Designing a nanobody against a Kazal-like domain

Our target is a Kazal-like domain-containing protein from Nematostella vectensis.

Here is its sequence: MPITDSSSNSPCATKVCTSPPHSVCKPVGGVPKCVCPSSCPSFRAVKCGSDGVLYDNQCKMEQAACVKNMTITETPRKSCTG

And here is the starting nanobody, numbered sequentially along the chain: QVQLQESGGGLVQAGGSLRLSCAASGRSISTDNLGWYRQAPGKERELVATITREGIAYYADSVRGRFTIARDNAKNTVYLQMNSLNPEDTAVYYCNAERGGRDYYTSEHYWGQGTQVTVSS

The two are predicted to dock like this:
């Protein structure tokens, strides 16, 4: 029986990732797993995170939130200059 | 070692829509971060939209809600759907593929030749 690969046949077709934050579903060994973004585009659009860190862009901030398994939200730039 | 070819540009009246395509050849772009940038005469090239290798999209404020970036890894292609166009969107639109690296200077960057989008009032 031929197997036609489509989005409905992916191990991730029905998986919704809610933890860690900003994780995405990726098949790992045929199993749906929630993984953090592996790389971010390098464009510069600086964001100040609620953790007090300046990030090069929103993707970098979300990647950090995912890796640290914590909520990081954008805050005023002055929160990061201390 | 990838070649990028944009298409779908042209002249459109304000309020109209266009769909840009960027076909890649030479290798798969499935592991690249992809993007669209634009440059109007006398201005710096600016980000329009990016989409990560995982499929997460980010947009410039000026286009959020009007433009949609999408990738089709099976067709080795990235798209930009542009709706509600206005004259300020007039520019040459460039496709970009970014591979590897921790920052801009350690990443491989590949650019298309660009496609003109002109929005008339």
């Amino acid at each position: 029986m031929p197997i036609t690969d489509s989005s409905s046949n992916s191990p991730c077709a029905t998986k919704v990732c809610t933890s860690p934050p900003h994780s995405v579903c990726k098949p790992v060994g045929g199993v749906p797993k929630c993984v953090c973004p592996s790389s971010c585009p390098s464009f510069r659009a600086v964001k100040c995170g609620s953790d007090g860190v300046l990030y090069d862009n929103q993707c970098k901030m979300e990647q950090a939130a995912c890796v640290k398994n914590m909520t990081i939200t954008e805050t005023p730039r002055k929160s990061c200059t201390g | 070692q990838v070649q990028l070819q944009e298409s779908g540009g042209g002249l459109v009246q304000a309020g109209g829509s266009l769909r840009l395509s960027c076909a890649a050849s030479g290798r798969s772009i499935s592991t690249d971060n992809l993007g669209w940038y634009r440059q109007a005469p006398g201005k710096e090239r600016e980000l329009v939209a990016t989409i990560t290798r995982e499929g997460i999209a980010y947009y410039a404020d000026s286009v959020r809600g009007r433009f949609t970036i999408a990738r089709d890894n099976a067709k080795n292609t990235v798209y930009l759907q542009m709706n509600s166009l206005n004259p300020e969107d007039t520019a040459v639109y460039y496709c970009n593929a970014e591979r590897g690296g921790r920052d801009y200077y350690t990443s491989e960057h590949y650019w298309g030749q660009g496609t003109q989008v002109t929005v008339s009032s």

All the structures and outcomes that follow are computed predictions, untested by experiment.

We begin with three nanobody mutations, R53F, Y58M and R102V. R53 sits near the target's like-charged K26, and R102 grazes its K60. Y58 rests against target Q58, C59 and E62, hydrogen bonding to E62. The predicted consequence for complex formation is a large loss. No reliable pose emerges, perhaps because methionine lacks tyrosine's ring and hydroxyl. The starting design remains the current lead.

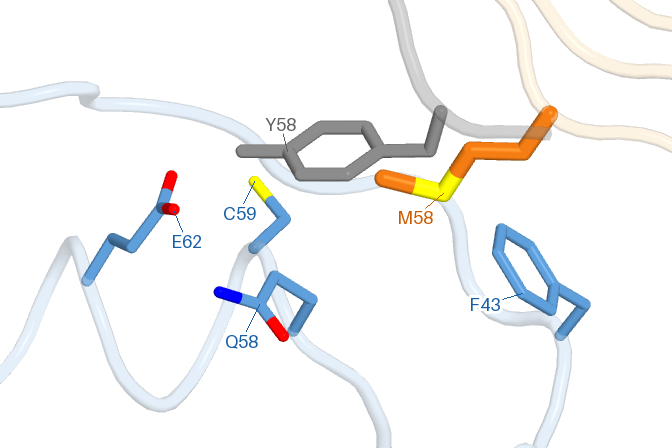
Y58M beside target F43, Q58, C59 and E62, with the old side chain gray, the new one orange and the target's residues blue. The close-ups each come from a single predicted structure, whose polar contacts are dashed; the text goes by what most predictions agree on, which may be fewer bonds.

Next we try G100V, G101S and R102S in CDR3, where neither glycine has a steady contact and R102 brushes target K60. Predicted binding drops. V100 just reaches target S39, but the pose shifts and binder N33 loses its hydrogen bonds. The loop may have relied on glycine's flexibility.

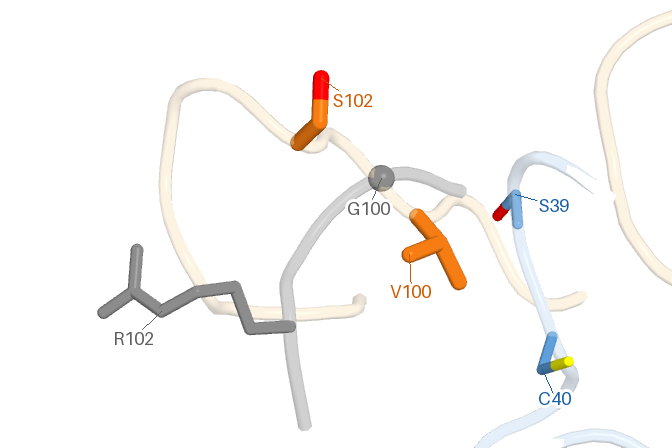
G100V and R102S, with target S39 and C40.

Now take N33F and I56V. N33, in CDR1, hydrogen bonds to target S39 and the C40 backbone and touches P41, while I56 meets target V24. This variant is predicted to be a better binder than the current lead, and replaces it. F33 lies across S39, C40 and P41, and binder Y58 picks up target F43. V56 loses contact, and binder E54 releases target P37 and S38. Broad aromatic packing plausibly outweighs the lost hydrogen bonds, though neither mutation is tested alone.

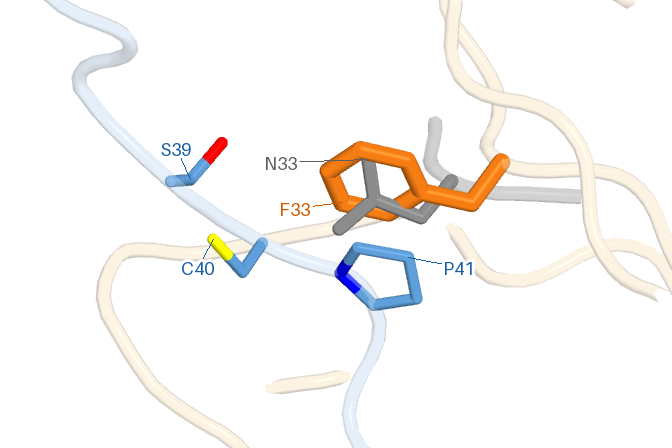
N33F against target S39, C40 and P41.

The next trial pairs G55W with E98K. G55 skims target I3, while E98 contacts target P41 and S42, hydrogen bonding to the serine's backbone and side chain. Following these mutations, the target is expected to be bound far worse than by the current lead. The placement is uncertain, but lysine cannot accept hydrogen bonds as glutamate does, which may be the reason.

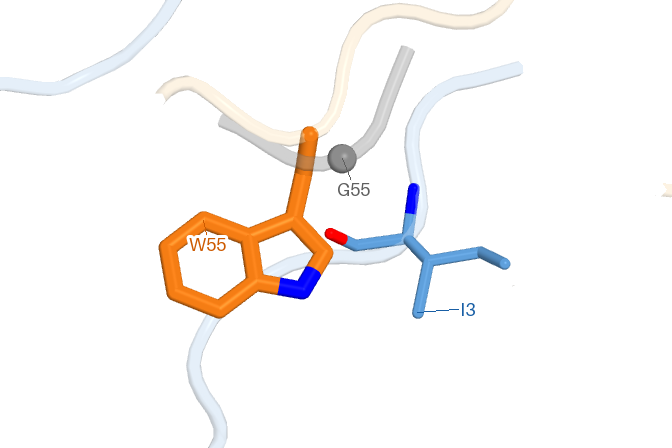
G55W near target I3.

On to F33L, R53N and G55K. F33 covers target S39 through P41, R53 now has no steady partner, and G55 grazes target I3. For complex formation, the computed result is a loss. L33 misses S39, N53 only brushes target S38 and S39, and K55 finds nothing lasting. Binder T52 also leaves P41. Leucine may cover this loop less fully than a ring.

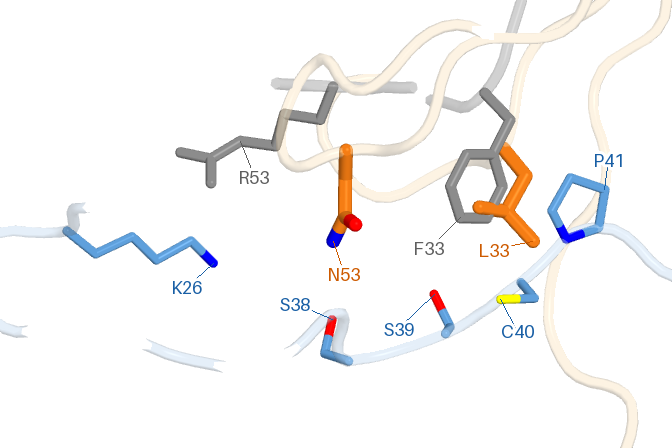
F33L and R53N, with target K26 and S38 through P41.

What about F33N with G100L, changing the ring on target S39 through P41 and a glycine with no stable contact? Binding falls, according to the model. In a shifted pose, N33 bonds to the target's C40 backbone and L100 meets S39, while binder Y58 leaves target F43. Those new contacts apparently do not make up for the ring.

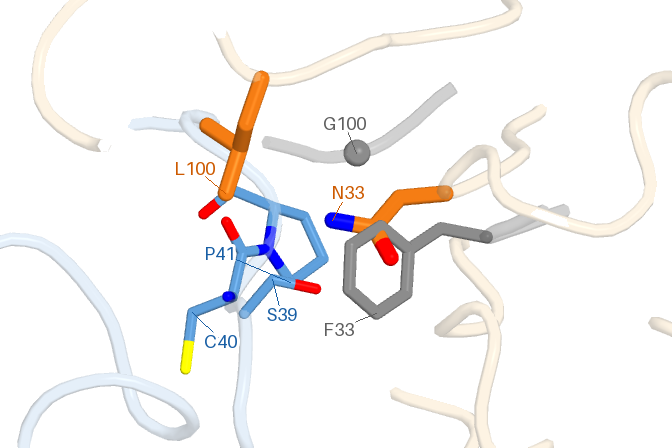
F33N and G100L beside target S39, C40 and P41.

Then come F33Y, V56Y and Y104E. F33 lies on the same loop, V56 has no steady contact, and Y104 touches target S42. The variant is modelled as a far worse binder than the current lead. Y33 keeps the packing and adds a hydrogen bond to target S39, and Y56 reaches target V24. However, E104 leaves S42, and binder T50 and E54 lose target P41 and V24 respectively. These mixed changes do not readily explain so large a drop.

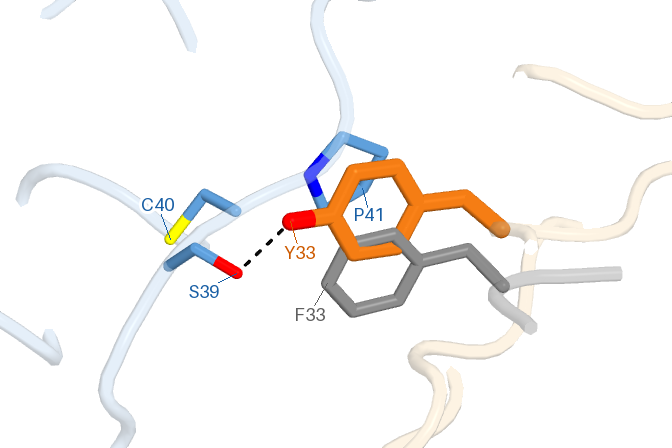
F33Y against target S39, C40 and P41.

Consider E54D, Y58L and G101T. E54 leans on target V24, Y58 spans target F43 and the helix around E62, and G101 has no regular partner. After these mutations, the target is predicted to be held far more weakly. There is no dependable pose to inspect, although removing Y58 is again a suspect.

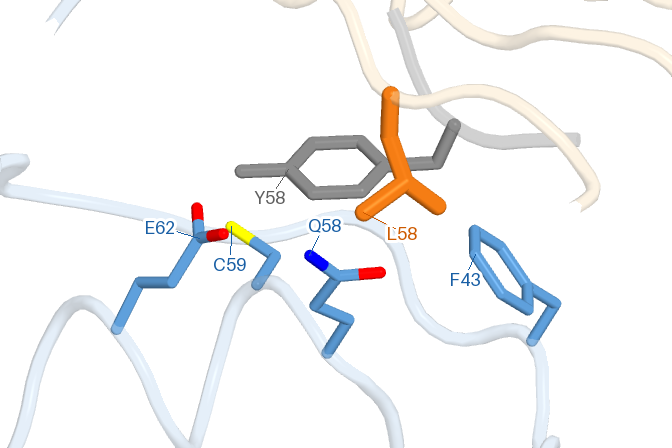
Y58L with target F43, Q58, C59 and E62.

With F33D and Y58F, we change the ring over target S39 through P41 and remove the hydroxyl that bonds to target E62. The predicted effect on the complex is a loss. D33 bonds to S39 and touches P41 but misses C40. F58 stays against the helix, without the E62 bond or the F43 contact. A six-membered ring may suffice to hold the pose, and either mutation could account for the decline.

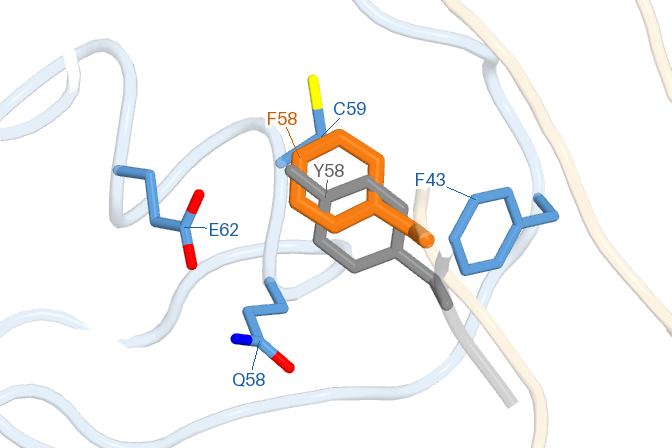
Y58F with target F43, Q58, C59 and E62.

We next try Y58H, G101D and R102K. Y58 sits against the target's helix and F43, G101 is unengaged, and R102 skims target K60. Modelled binding drops sharply, and no convincing pose appears. Histidine's smaller, more polar ring may fill the tyrosine's place poorly.

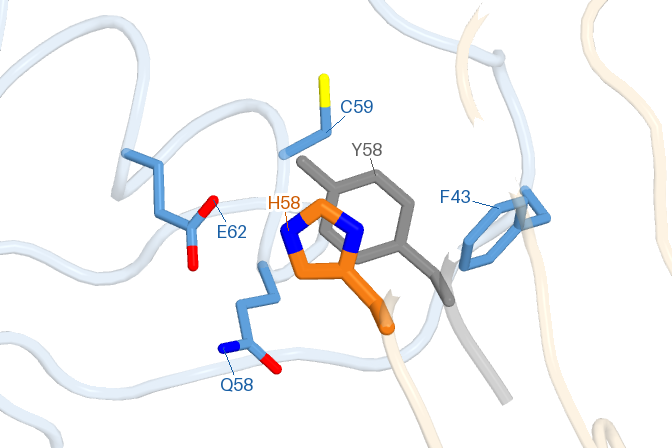
Y58H with target F43, Q58, C59 and E62.

F33D now comes with T52K. Both old residues touch target P41, and F33 also covers S39 and C40. This is predicted to be a far worse binder than the current lead. Its pose is unresolved, whereas the earlier D33 variant had one, so suspicion falls on a long, charged lysine beside the proline.

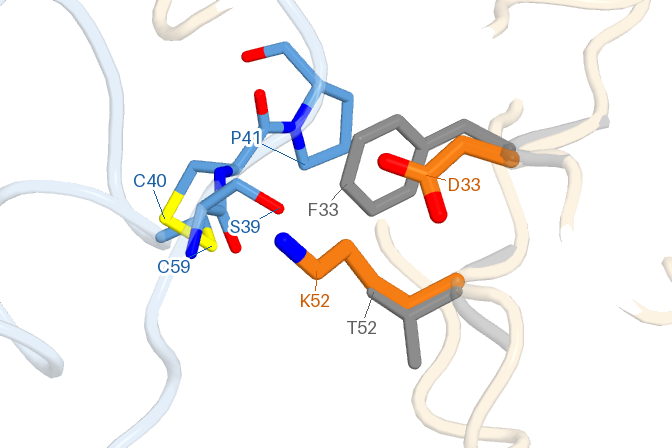
F33D and T52K laid onto the earlier design's pose, with target S39, C40, P41 and C59.

Now for T50V, R53Q and G55Y, all in CDR2. T50 contacts target P41 and F43, R53 has no steady partner, and G55 brushes target I3. Following these mutations, the target is expected to be bound better, so this becomes the current lead. The pose shifts and binder T52 leaves P41. V50 keeps threonine's contacts, Q53 stays free, and Y55 grazes target D5 and S7. Trading a hydroxyl for a methyl may suit the nonpolar P41 and F43, but we cannot apportion the credit.

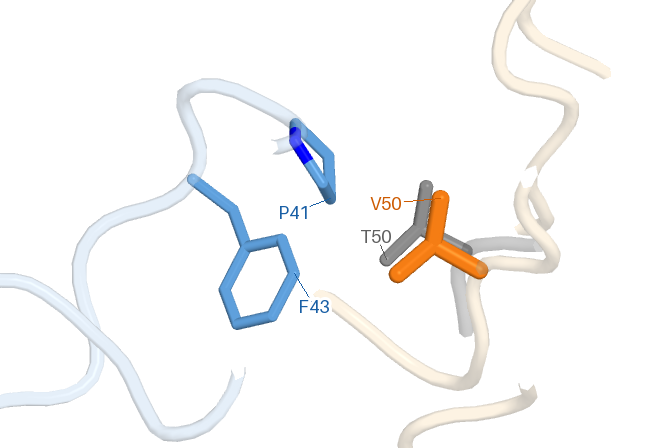
T50V against target P41 and F43.

From there we make V50P and Y55R, changing the valine on target P41 and F43 and the tyrosine skimming target D5 and S7. The computed consequence is a loss in complex formation. P50 keeps only F43, and R55 has no lasting contact. Proline may distort the strand or simply cover less surface.

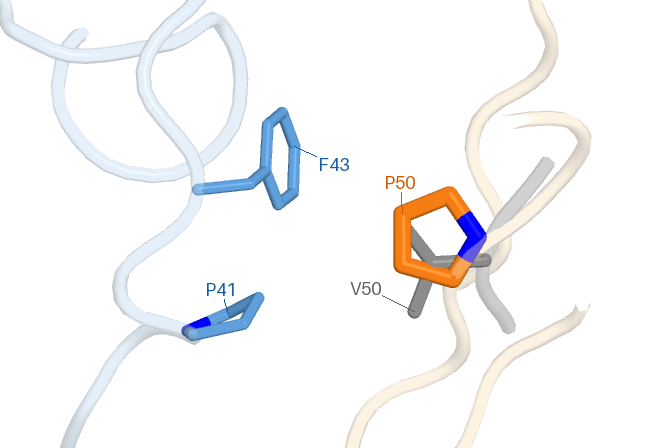
V50P against target P41 and F43.

Then we try V50L with E98S. V50 rests on target P41 and F43, and E98 hydrogen bonds to target S42. Predicted binding falls steeply, leaving no trustworthy pose. Leucine may be too bulky here, or serine too short to reach S42.

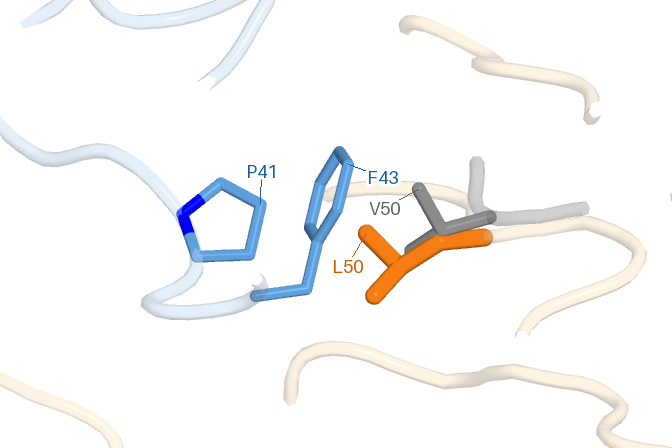
V50L beside target P41 and F43.

Next are F33I, D103W and Y104F. F33 spans target S39 through P41, while D103 and Y104 only brush target S42. The model makes this a worse binder than the current lead. The pose shifts, I33 misses S39, and neither new aromatic engages. Binder Q53 and E54 gain hydrogen bonds to target S39 and S38, but Y58 loses target F43. As with leucine, reduced coverage at position 33 may contribute.

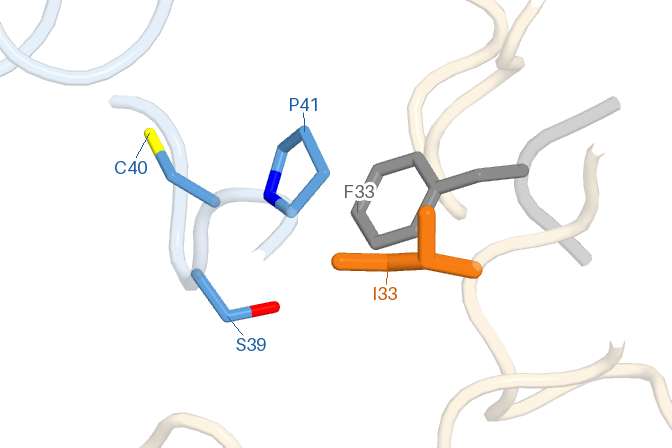
F33I against target S39, C40 and P41.

Take E54W, G100K and D103P. E54 now touches target V24 and forms a salt bridge with K26, G100 has no steady contact, and D103 grazes target S42. With these mutations, the target is predicted to be bound better, and all three carry forward. In a shifted pose, W54 lies on target V24 and P37, while K100 meets S39 and hydrogen bonds to the C40 backbone. P103 has no stable contact, and binder T52 regains target P41. Together, the nonpolar packing and backbone bond probably repay the lost salt bridge.

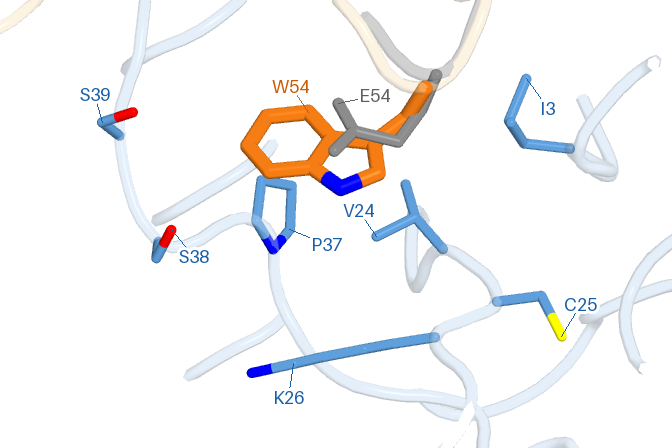
E54W among target residues including V24, K26, P37 and S38.

Now we pair F33W with Y58R, changing the rings on the target's P41 loop and on its helix. The predicted consequence for the complex is a large loss, with no settled pose. Arginine might seem a partner for target E62, but it probably cannot reproduce tyrosine's packing, and tryptophan may crowd the loop.

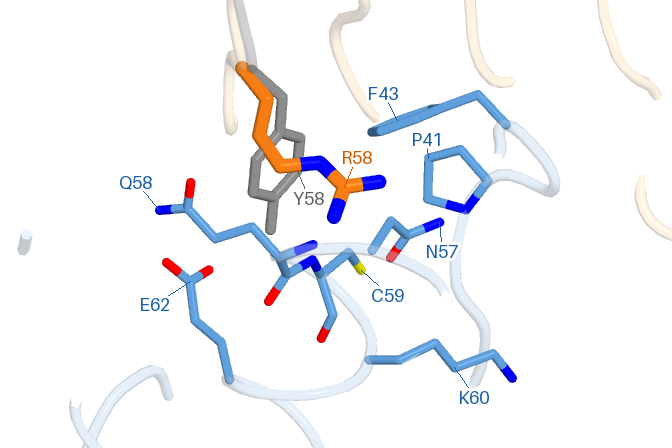
Y58R laid onto the earlier design's pose, near target F43, Q58, C59 and E62.

We try F33N, Q53R and W54D. F33 covers target S39 through P41, Q53 is free, and W54 rests on target V24 and P37. Computed binding drops a long way. N33 touches P41 and bonds to the S39 backbone, R53 grazes S39, and D54 forms a salt bridge with target K26. Polar contacts again seem a poor exchange for aromatic surface.

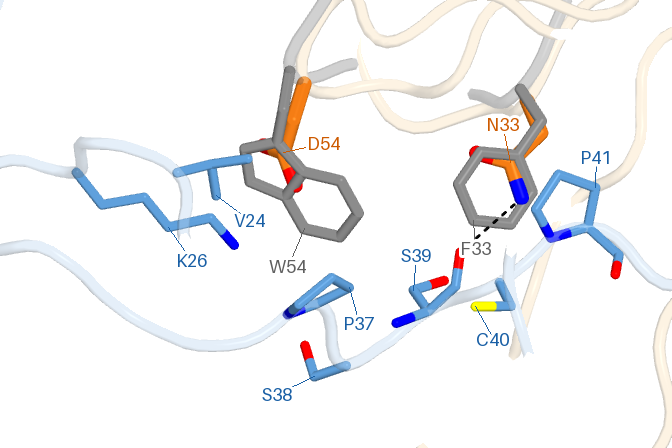
W54D and F33N, with target V24, K26 and P37 through P41.

The best design overall carries N33F, T50V, R53Q, E54W, G55Y, I56V, G100K and D103P, and is predicted to bind far better than the start.

Here is its sequence: QVQLQESGGGLVQAGGSLRLSCAASGRSISTDFLGWYRQAPGKERELVAVITQWYVAYYADSVRGRFTIARDNAKNTVYLQMNSLNPEDTAVYYCNAERKGRPYYTSEHYWGQGTQVTVSS

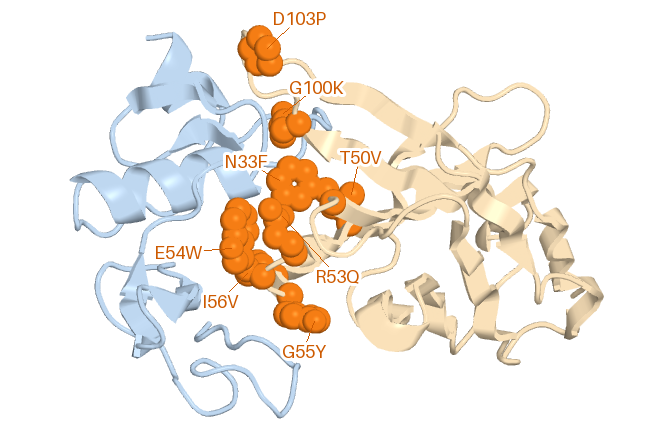
The final complex, with the target pale blue, the binder pale orange and side chains that differ from the start as orange spheres.

So what does this target want? Because the mutations came in groups, each preference is an inference. The predictions favor nonpolar cover for the target's loop from S39 to F43: phenylalanine at binder position 33 and a compact valine at 50, supported by L47 and T52. They favor tryptophan at 54, over target V24 and P37, and tyrosine at 58, whose ring meets the helix while its hydroxyl bonds to target E62. Around that packing, they favor binder E98 and H109 hydrogen bonding to target S42, and K100 reaching the target's C40 backbone.

They argue against replacing binder Y58 or E98, putting proline or leucine at 50, or placing lysine at 52. No variant that replaces F33 is predicted to bind better, even with another aromatic, and an extra hydrogen bond or salt bridge does not appear worth giving up the rings at 33 and 54.